User: The target is a HIT family protein: MTQPCPFCEIVAGRAPATIVREWPEALAIVPLRPVVAGHVLVIPREHVTDFVADPVVSAHTMYCAAELAGDYLAGAMNLITSRGRAATQSVFHLHLHLVPRAEDDGLALPWYSGRRNKHERTAH

The starting nanobody, numbered sequentially along its chain, is: QVQLVESGGGLVQPGGSLRLSCAASGFSSNEYEWYNMGWFRQAPGQGLEAVAAISASGLLKYYADSVKGRFTISRDNSKNTLYLQMNSLRAEDTAVYYCAAGLYPLLTSPEDADYWGQGTLVTVSS

Folding the sequences together gives this model.
Amino acid sequence: MTQPCPFCEIVAGRAPATIVREWPEALAIVPLRPVVAGHVLVIPREHVTDFVADPVVSAHTMYCAAELAGDYLAGAMNLITSRGRAATQSVFHLHLHLVPRAEDDGLALPWYSGRRNKHERTAH
Amino acid sequence: QVQLVESGGGLVQPGGSLRLSCAASGFSSNEYEWYNMGWFRQAPGQGLEAVAAISASGLLKYYADSVKGRFTISRDNSKNTLYLQMNSLRAEDTAVYYCAAGLYPLLTSPEDADYWGQGTLVTVSS
């Protein structure tokens, strides 16, 4: 038993989303639970599972994400995508997280907790 | 808490110039760089009109047709400041001017703004 892909439903117009920008082959949307103001997802209209499944689709999706960021943002940001459940992928339709960053914003990455480091160990 | 404070309004003769500034405070370090900025104005008895807007990157700009060629929007992200240079002012430019900030779409509609300034009065009169 499979549920419809939520991003495919948005692309088809069968589910609502706040759309930030459209391209012929991609969408930029606001996620349901943004981690910061300005957090968006850039998704291909074509259903591909992740950034490995079709490198051409991934490259174009990356192009769209870069164009959006360059047009609207000036500051620090992360562009993040995940493959597989162990990397926390929960929707198996390629999506790129565009996450604006600020000093001491409390957001974690795989290599740090997002807090001021009291116990940082330098790996270099 | 975020605050936007306009300055530089006043009385000026037709054909004159003014430079408006908007100082943003209360943003976290490097957070101002997320926001598109804009100027709106409200003349007596009128609704809010988008005057000019600029993206955080500075690459995208909007001007109302009534001000194109006369007004220039700019920003200095290192100082958290927005500017409006107003040249060749006309009586119909008389209004309260508001600074606004919002994310992603250029600020061509008041509904896209998350933060507003208190306004500065510009009067163009002999």

Expert: Every structure and binding outcome here comes from computational prediction, and none is measured.

User: Does S29F/E33S give better affinity than the starting design has?

Expert: No, far poorer predicted affinity. Binder Ser29 and Glu33, in CDR1, start with backbone hydrogen bonds to target Glu103 and Ala74, respectively. The candidate has no reliable bound structure, so neither mutation can be singled out.

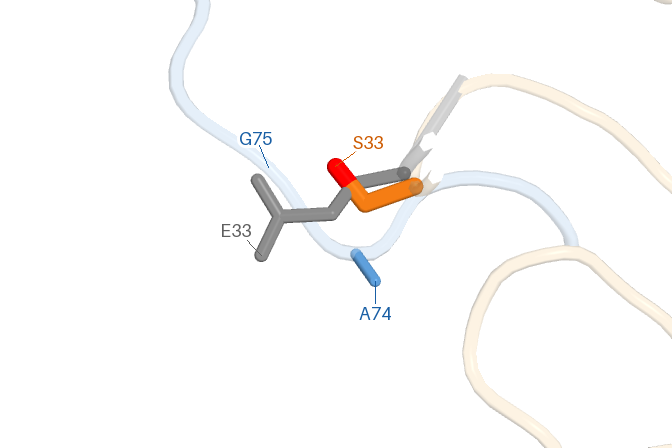
E33S is overlaid on the earlier pose, with the old side chain gray, the new one orange, and target Ala74 and Gly75 blue. Each close-up shows one of several predicted models, with close polar atoms joined by dashes; a bond that most other predictions lack is treated as absent in the text.

User: Would you keep W34V/S57D or drop it?

Expert: Drop it; predicted binding suffers badly, with no clear pose. Binder Trp34 lies against target Val36, Ala37 and Pro100 through Ala102, while binder Ser57 hydrogen-bonds to the target backbone at Gly70 and Asp71. Valine probably covers too little surface, and aspartate may be repelled by Asp71.

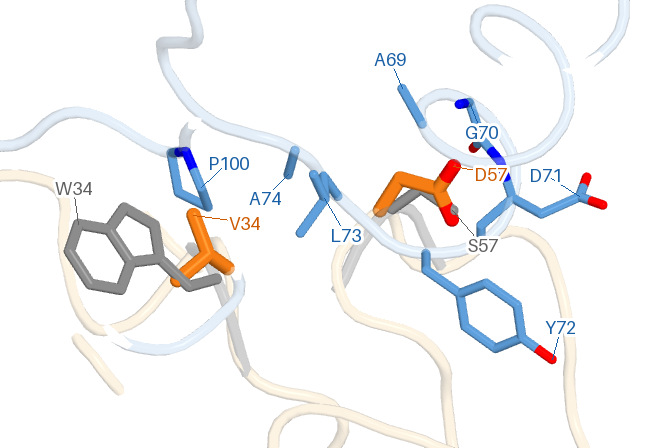
W34V/S57D is overlaid on the earlier pose near target Gly70, Asp71 and Pro100.

User: Evaluate S29K/S57M against the running best.

Expert: It is predicted to underperform by far, and its placement is uncertain. Methionine lacks the hydroxyl that suits binder Ser57 to the target's helical backbone at Gly70 and Asp71. Lysine might complement target Glu103, but its separate effect is unknown.

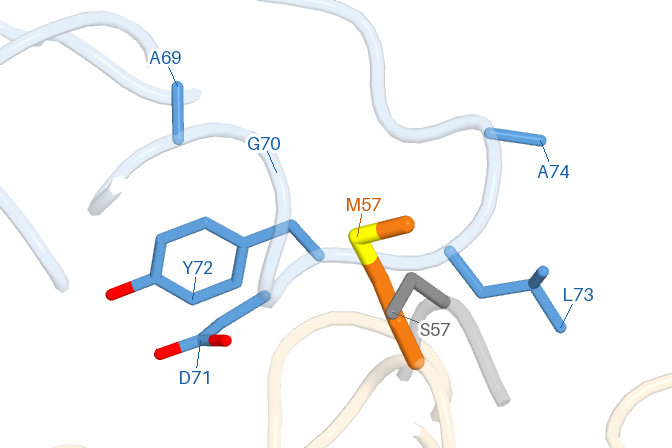
S57M is shown beside target Ala69 through Ala74.

User: Say what E31V/Y104I does to the interaction.

Expert: It greatly loosens the modelled interaction, leaving no dependable pose. Binder Glu31 only grazes target Ala102. Binder Tyr104, in CDR3, nestles among target Val20, Gly38, Val40, Leu68, Tyr72 and Leu73 and hydrogen-bonds to the Gly38 backbone. Isoleucine lacks both its reach and its hydroxyl, a plausible cause that this pair cannot isolate.

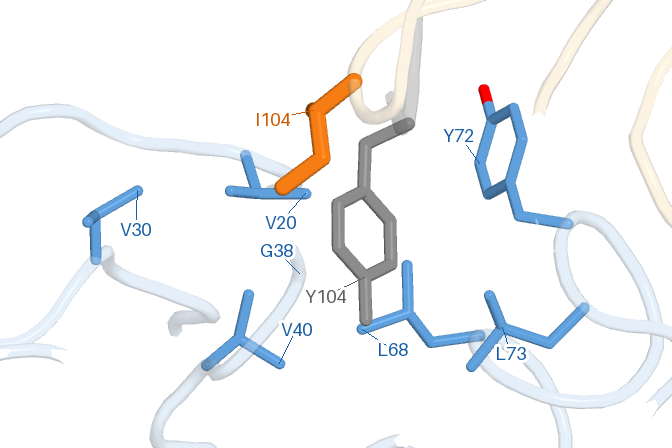
Y104I is overlaid on the earlier pose among target Val20, Gly38, Val40 and Tyr72.

User: Can you tell me whether S55R/L59I improves or worsens binding?

Expert: It worsens predicted binding sharply. In CDR2, binder Ser55 hydrogen-bonds to the target's Asp71 backbone and rests against its Tyr72, while binder Leu59 just brushes target Gly70. The new contacts are unresolved, but arginine may be too large for the serine's space.

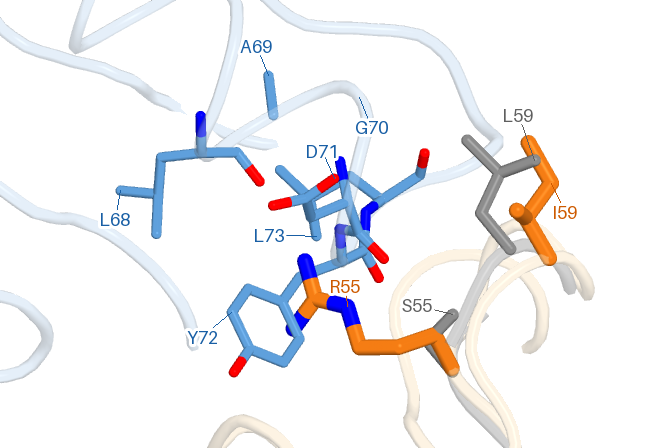
S55R/L59I is overlaid on the earlier pose beside target Gly70, Asp71 and Tyr72.

User: Does Y35F/S57Y give better affinity than the running best has?

Expert: No, much poorer computed affinity, with no settled pose. Binder Tyr35 hardly meets target Ala37, whereas a ring replacing binder Ser57 could crowd the target helix. All three Ser57 replacements fare badly, though each has a companion mutation.

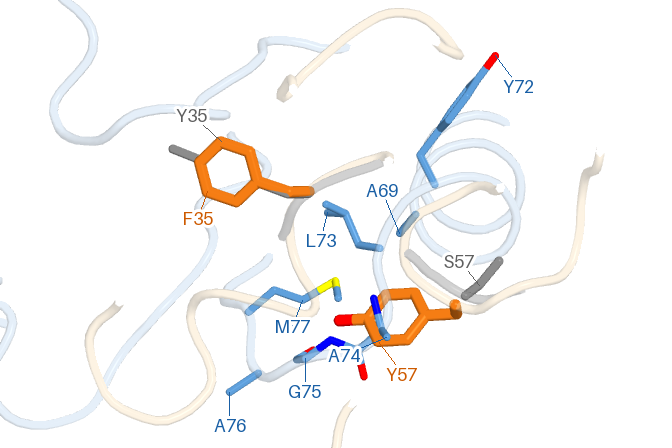
Y35F/S57Y is overlaid on the earlier pose near target Ala69 and Tyr72 through Met77.

User: Would you keep E33L or drop it?

Expert: Keep it; predicted binding improves, making this the running best. Like the glutamate, binder Leu33 contacts target Ala74 and Gly75 and makes a backbone hydrogen bond with Ala74. The unchanged contacts don't explain the gain, but leucine may suit this uncharged loop because it avoids pulling a charge away from water.

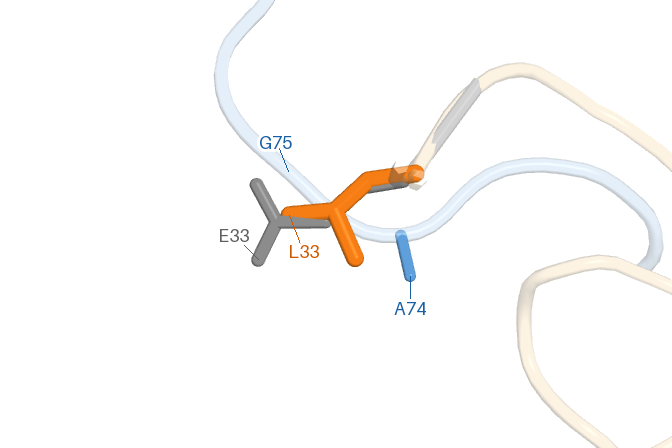
E33L is shown with target Ala74 and Gly75.

User: Evaluate W34N against the running best.

Expert: It is expected to underperform severely, and it cannot be placed reliably. Binder Trp34 spans target Ala37, Pro100, Arg101 and Ala102. Small, polar asparagine probably cannot bridge those two loops as the broad indole ring does, and here the loss traces to one mutation.

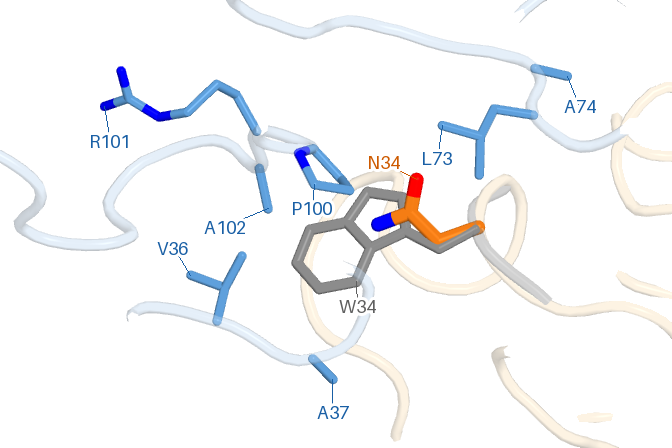
W34N is overlaid on the earlier pose near target Ala37 and Pro100 through Ala102.

User: Say what S29Y/L33W does to the interaction.

Expert: It loosens the predicted interaction drastically. In the running best, binder Ser29 skims target Ala102 and Glu103, and binder Leu33 sits against target Ala74 and Gly75. Either aromatic replacement might obstruct a close backbone approach, though there is no trustworthy pose to show it.

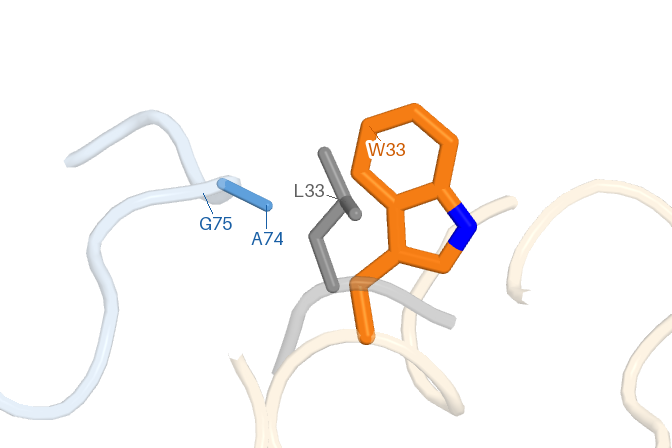
L33W is shown with target Ala74 and Gly75.

User: Does S55M improve or worsen binding?

Expert: It worsens modelled binding greatly, leaving the pose undefined. Binder Ser55 fits against target Tyr72 while bonding to the target's Asp71 backbone. Methionine is longer and has no hydroxyl, so this single mutation suggests a need for a compact hydrogen-bonding side chain.

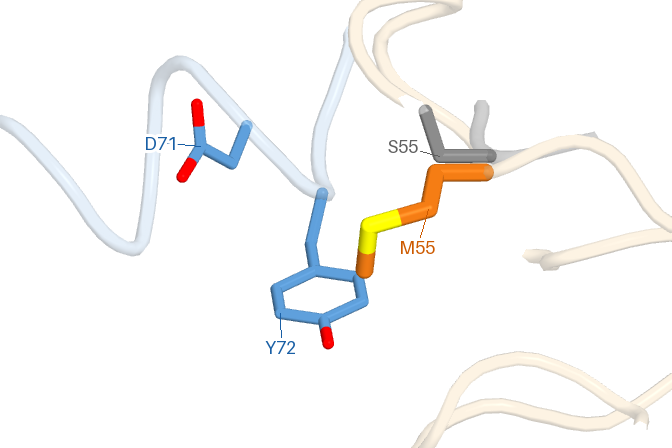
S55M is overlaid on the earlier pose beside target Asp71 and Tyr72.

User: Does L60A/L103F give better affinity than the running best has?

Expert: No, far poorer predicted affinity, without a convincing complex. Binder Leu60 covers target Asp71 and Tyr72, and binder Leu103 meets target Ala37 and Gly38. Alanine may leave a gap at the first site, phenylalanine may overfill the second, or both.

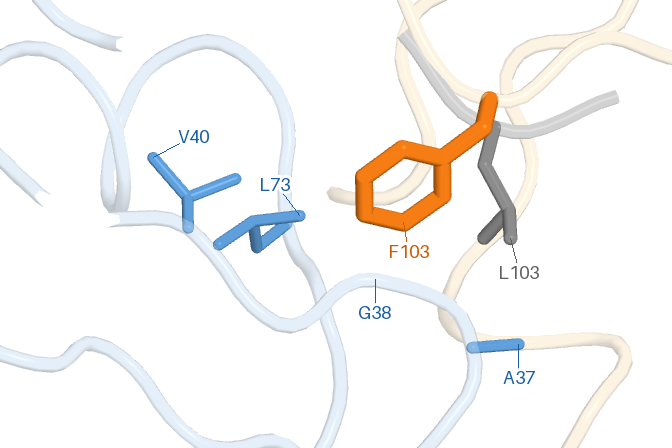
L103F is shown with target Ala37, Gly38, Val40 and Leu73.

User: Would you keep L59R/P105W or drop it?

Expert: Keep it; computed binding improves, and it becomes the running best. Binder Leu59 scarcely reaches the target helix, but Arg59 lies against target Gly70 and hydrogen-bonds to its backbone. Binder Pro105 has no lasting contact, whereas Trp105 covers target Thr18 and Val20 and bonds to the target backbone at Ile19 and Val20.

Elsewhere, binder Tyr104 trades target Tyr72 for contact with target Val30 and a bond to the His39 backbone. Binder Trp34 loses contact with target Arg101, and binder Ala56 loses its backbone bond to target Tyr72. Either mutation could supply the net gain.

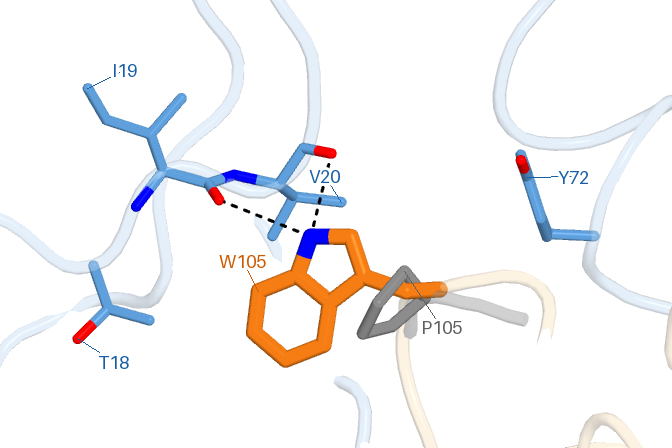
P105W is shown with target Thr18, Ile19, Val20 and Tyr72.

User: Evaluate W34N on this running best.

Expert: It is again predicted to underperform heavily, with no reliable pose. Binder Trp34 now rests on just target Ala37 and Pro100, yet its ring still seems necessary. The added contacts elsewhere apparently cannot compensate.

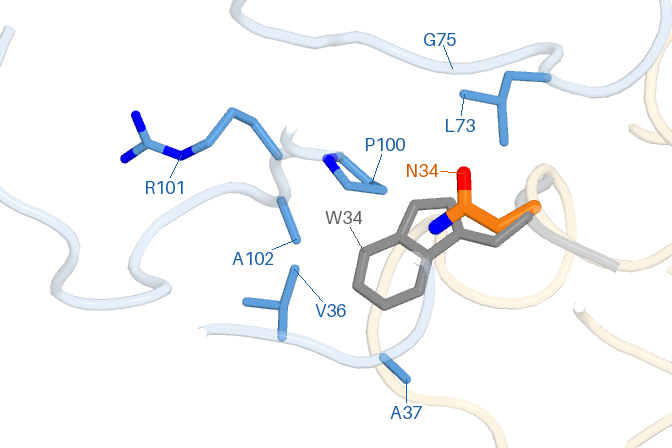
W34N is overlaid on the earlier pose near target Val36, Ala37 and Pro100.

User: Say what W34N/L60R does to the interaction.

Expert: It greatly loosens the computed interaction, and no clear arrangement emerges. Besides removing the tryptophan, it puts a charge where binder Leu60 meets target Asp71 and Tyr72. Arginine could pair with Asp71, but it brings no evident rescue, and W34N masks its individual effect.

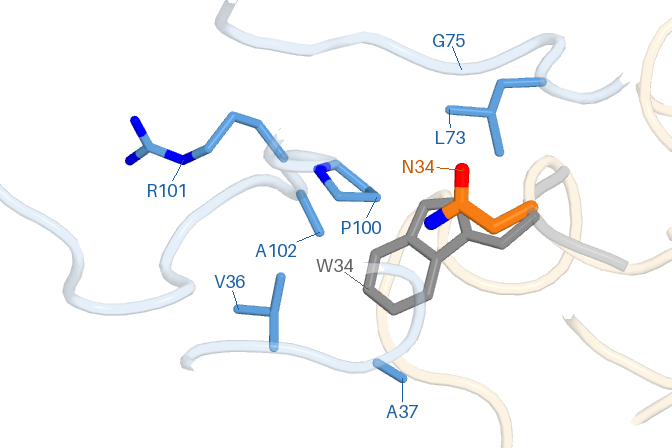
W34N is shown with target Ala37 and Pro100 through Ala102.

User: Can you tell me whether N36G/S55A improves or worsens binding?

Expert: It worsens predicted binding severely, leaving the placement in doubt. Binder Asn36 and Ser55 both lean on target Tyr72. Glycine removes one side chain, and alanine removes the hydroxyl available to the target's Asp71 backbone. Smallness alone may not suffice at position 55, though the glycine could also be responsible.

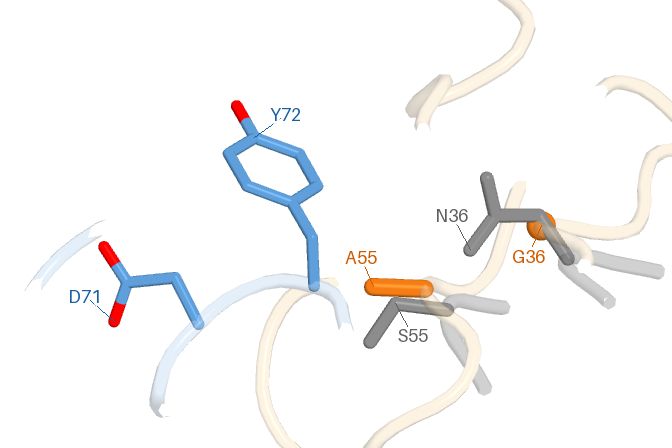
N36G/S55A is shown with target Asp71 and Tyr72.

User: Does N30G/W105P give better affinity than the running best has?

Expert: Yes, better predicted affinity, so both mutations carry forward. Restoring binder Pro105 gives up the contacts with target Thr18 through Val20 for a glancing touch on target Tyr72, and binder Tyr104 loses target Val30 and His39. In return, binder Ser29 regains its packing and backbone bond with target Glu103, and binder Trp34 bonds to the target's Arg101 backbone again.

Binder position 30 has no consistent contact before or after. Glycine's flexibility may help CDR1 settle, or removing the tryptophan may let the binder shift; this pair cannot separate the two.

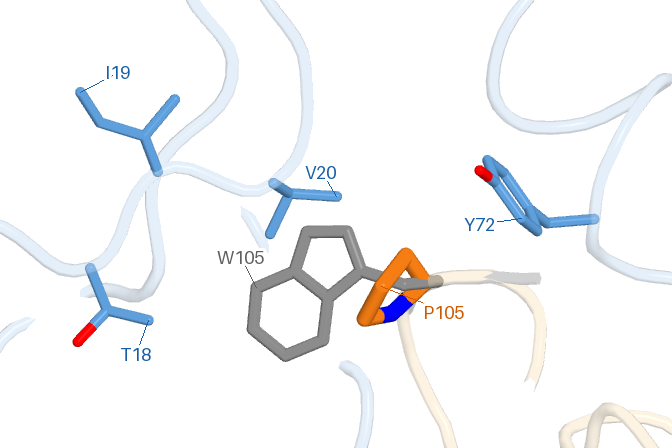
W105P is shown with target Thr18, Ile19, Val20 and Tyr72.

User: Would you keep N36F or drop it?

Expert: Drop it; modelled binding suffers. Binder Phe36 still contacts target Tyr72, but binder Tyr104 leaves that residue for target Val30 and the His39 backbone, and binder Trp34 loses its bond to target Arg101. The larger side chain may displace its neighbours.

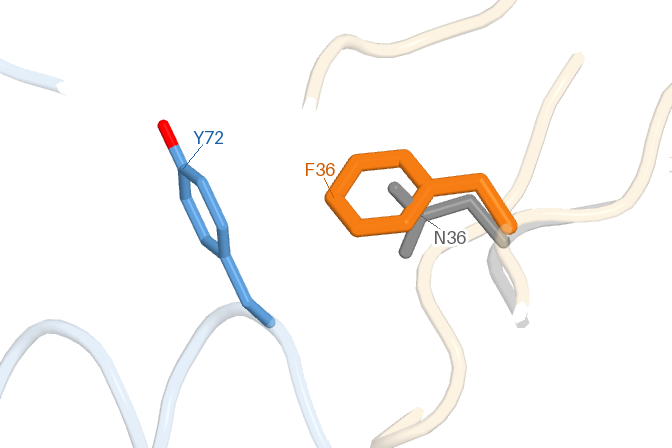
N36F is shown with target Tyr72.

User: Evaluate R59A against the running best.

Expert: It probably matches it in predicted binding, so Arg59 stays. Binder Ala59 keeps contact with target Asp71 but loses the packing and hydrogen bond at target Gly70. Those arginine contacts therefore seem to contribute little here.

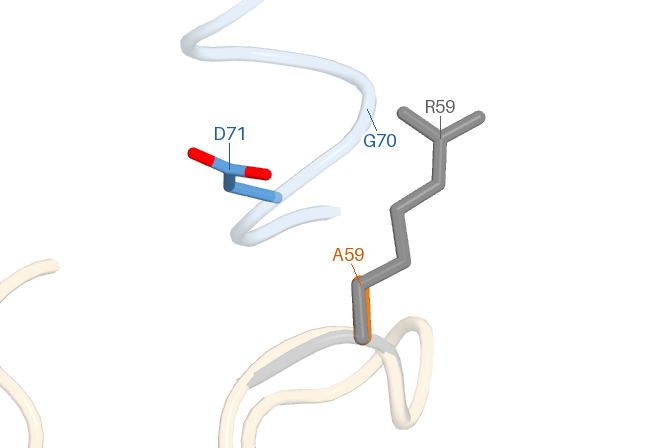
R59A is shown with target Gly70 and Asp71.

User: Which candidate ranks best overall?

Expert: The one carrying N30G/E33L/L59R. Its predicted binding is far better than the starting design's, with moderate confidence in the modelled interface.

Its sequence is: QVQLVESGGGLVQPGGSLRLSCAASGFSSGEYLWYNMGWFRQAPGQGLEAVAAISASGRLKYYADSVKGRFTISRDNSKNTLYLQMNSLRAEDTAVYYCAAGLYPLLTSPEDADYWGQGTLVTVSS

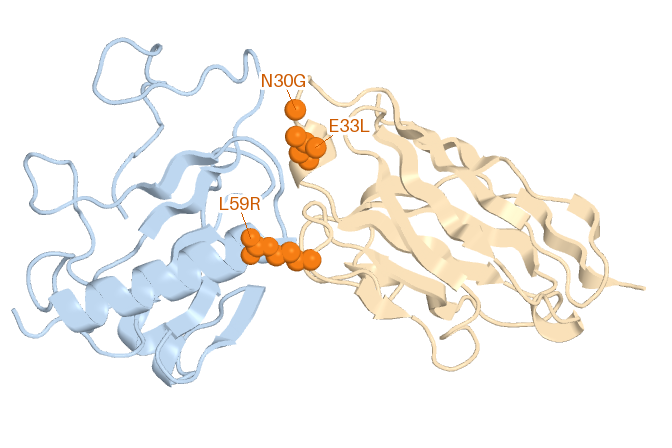
The whole final complex shows the target in pale blue and the binder in pale orange, with side chains that differ from the start as orange spheres.

User: What does this target want from a binder?

Expert: The predictions favor nonpolar packing combined with hydrogen bonds to the target's backbone. Single mutations give the clearest support to binder Trp34, a broad aromatic bridging the target loops at Ala37 and Pro100, and binder Ser55, a small hydrogen-bonding residue against the target helix at Asp71 and Tyr72. They also favor leucine over glutamate at binder position 33 and asparagine over phenylalanine at 36.

Paired mutations suggest, less firmly, keeping binder Tyr104 in its largely hydrophobic site, serines at 29 and 57, leucines at 60 and 103, and Gly30 together with Pro105. Binder position 59 accepts arginine or alanine. The predictions disfavor shrinking the aromatics at binder positions 34 and 104, or adding bulk where the binder's serines approach the target backbone.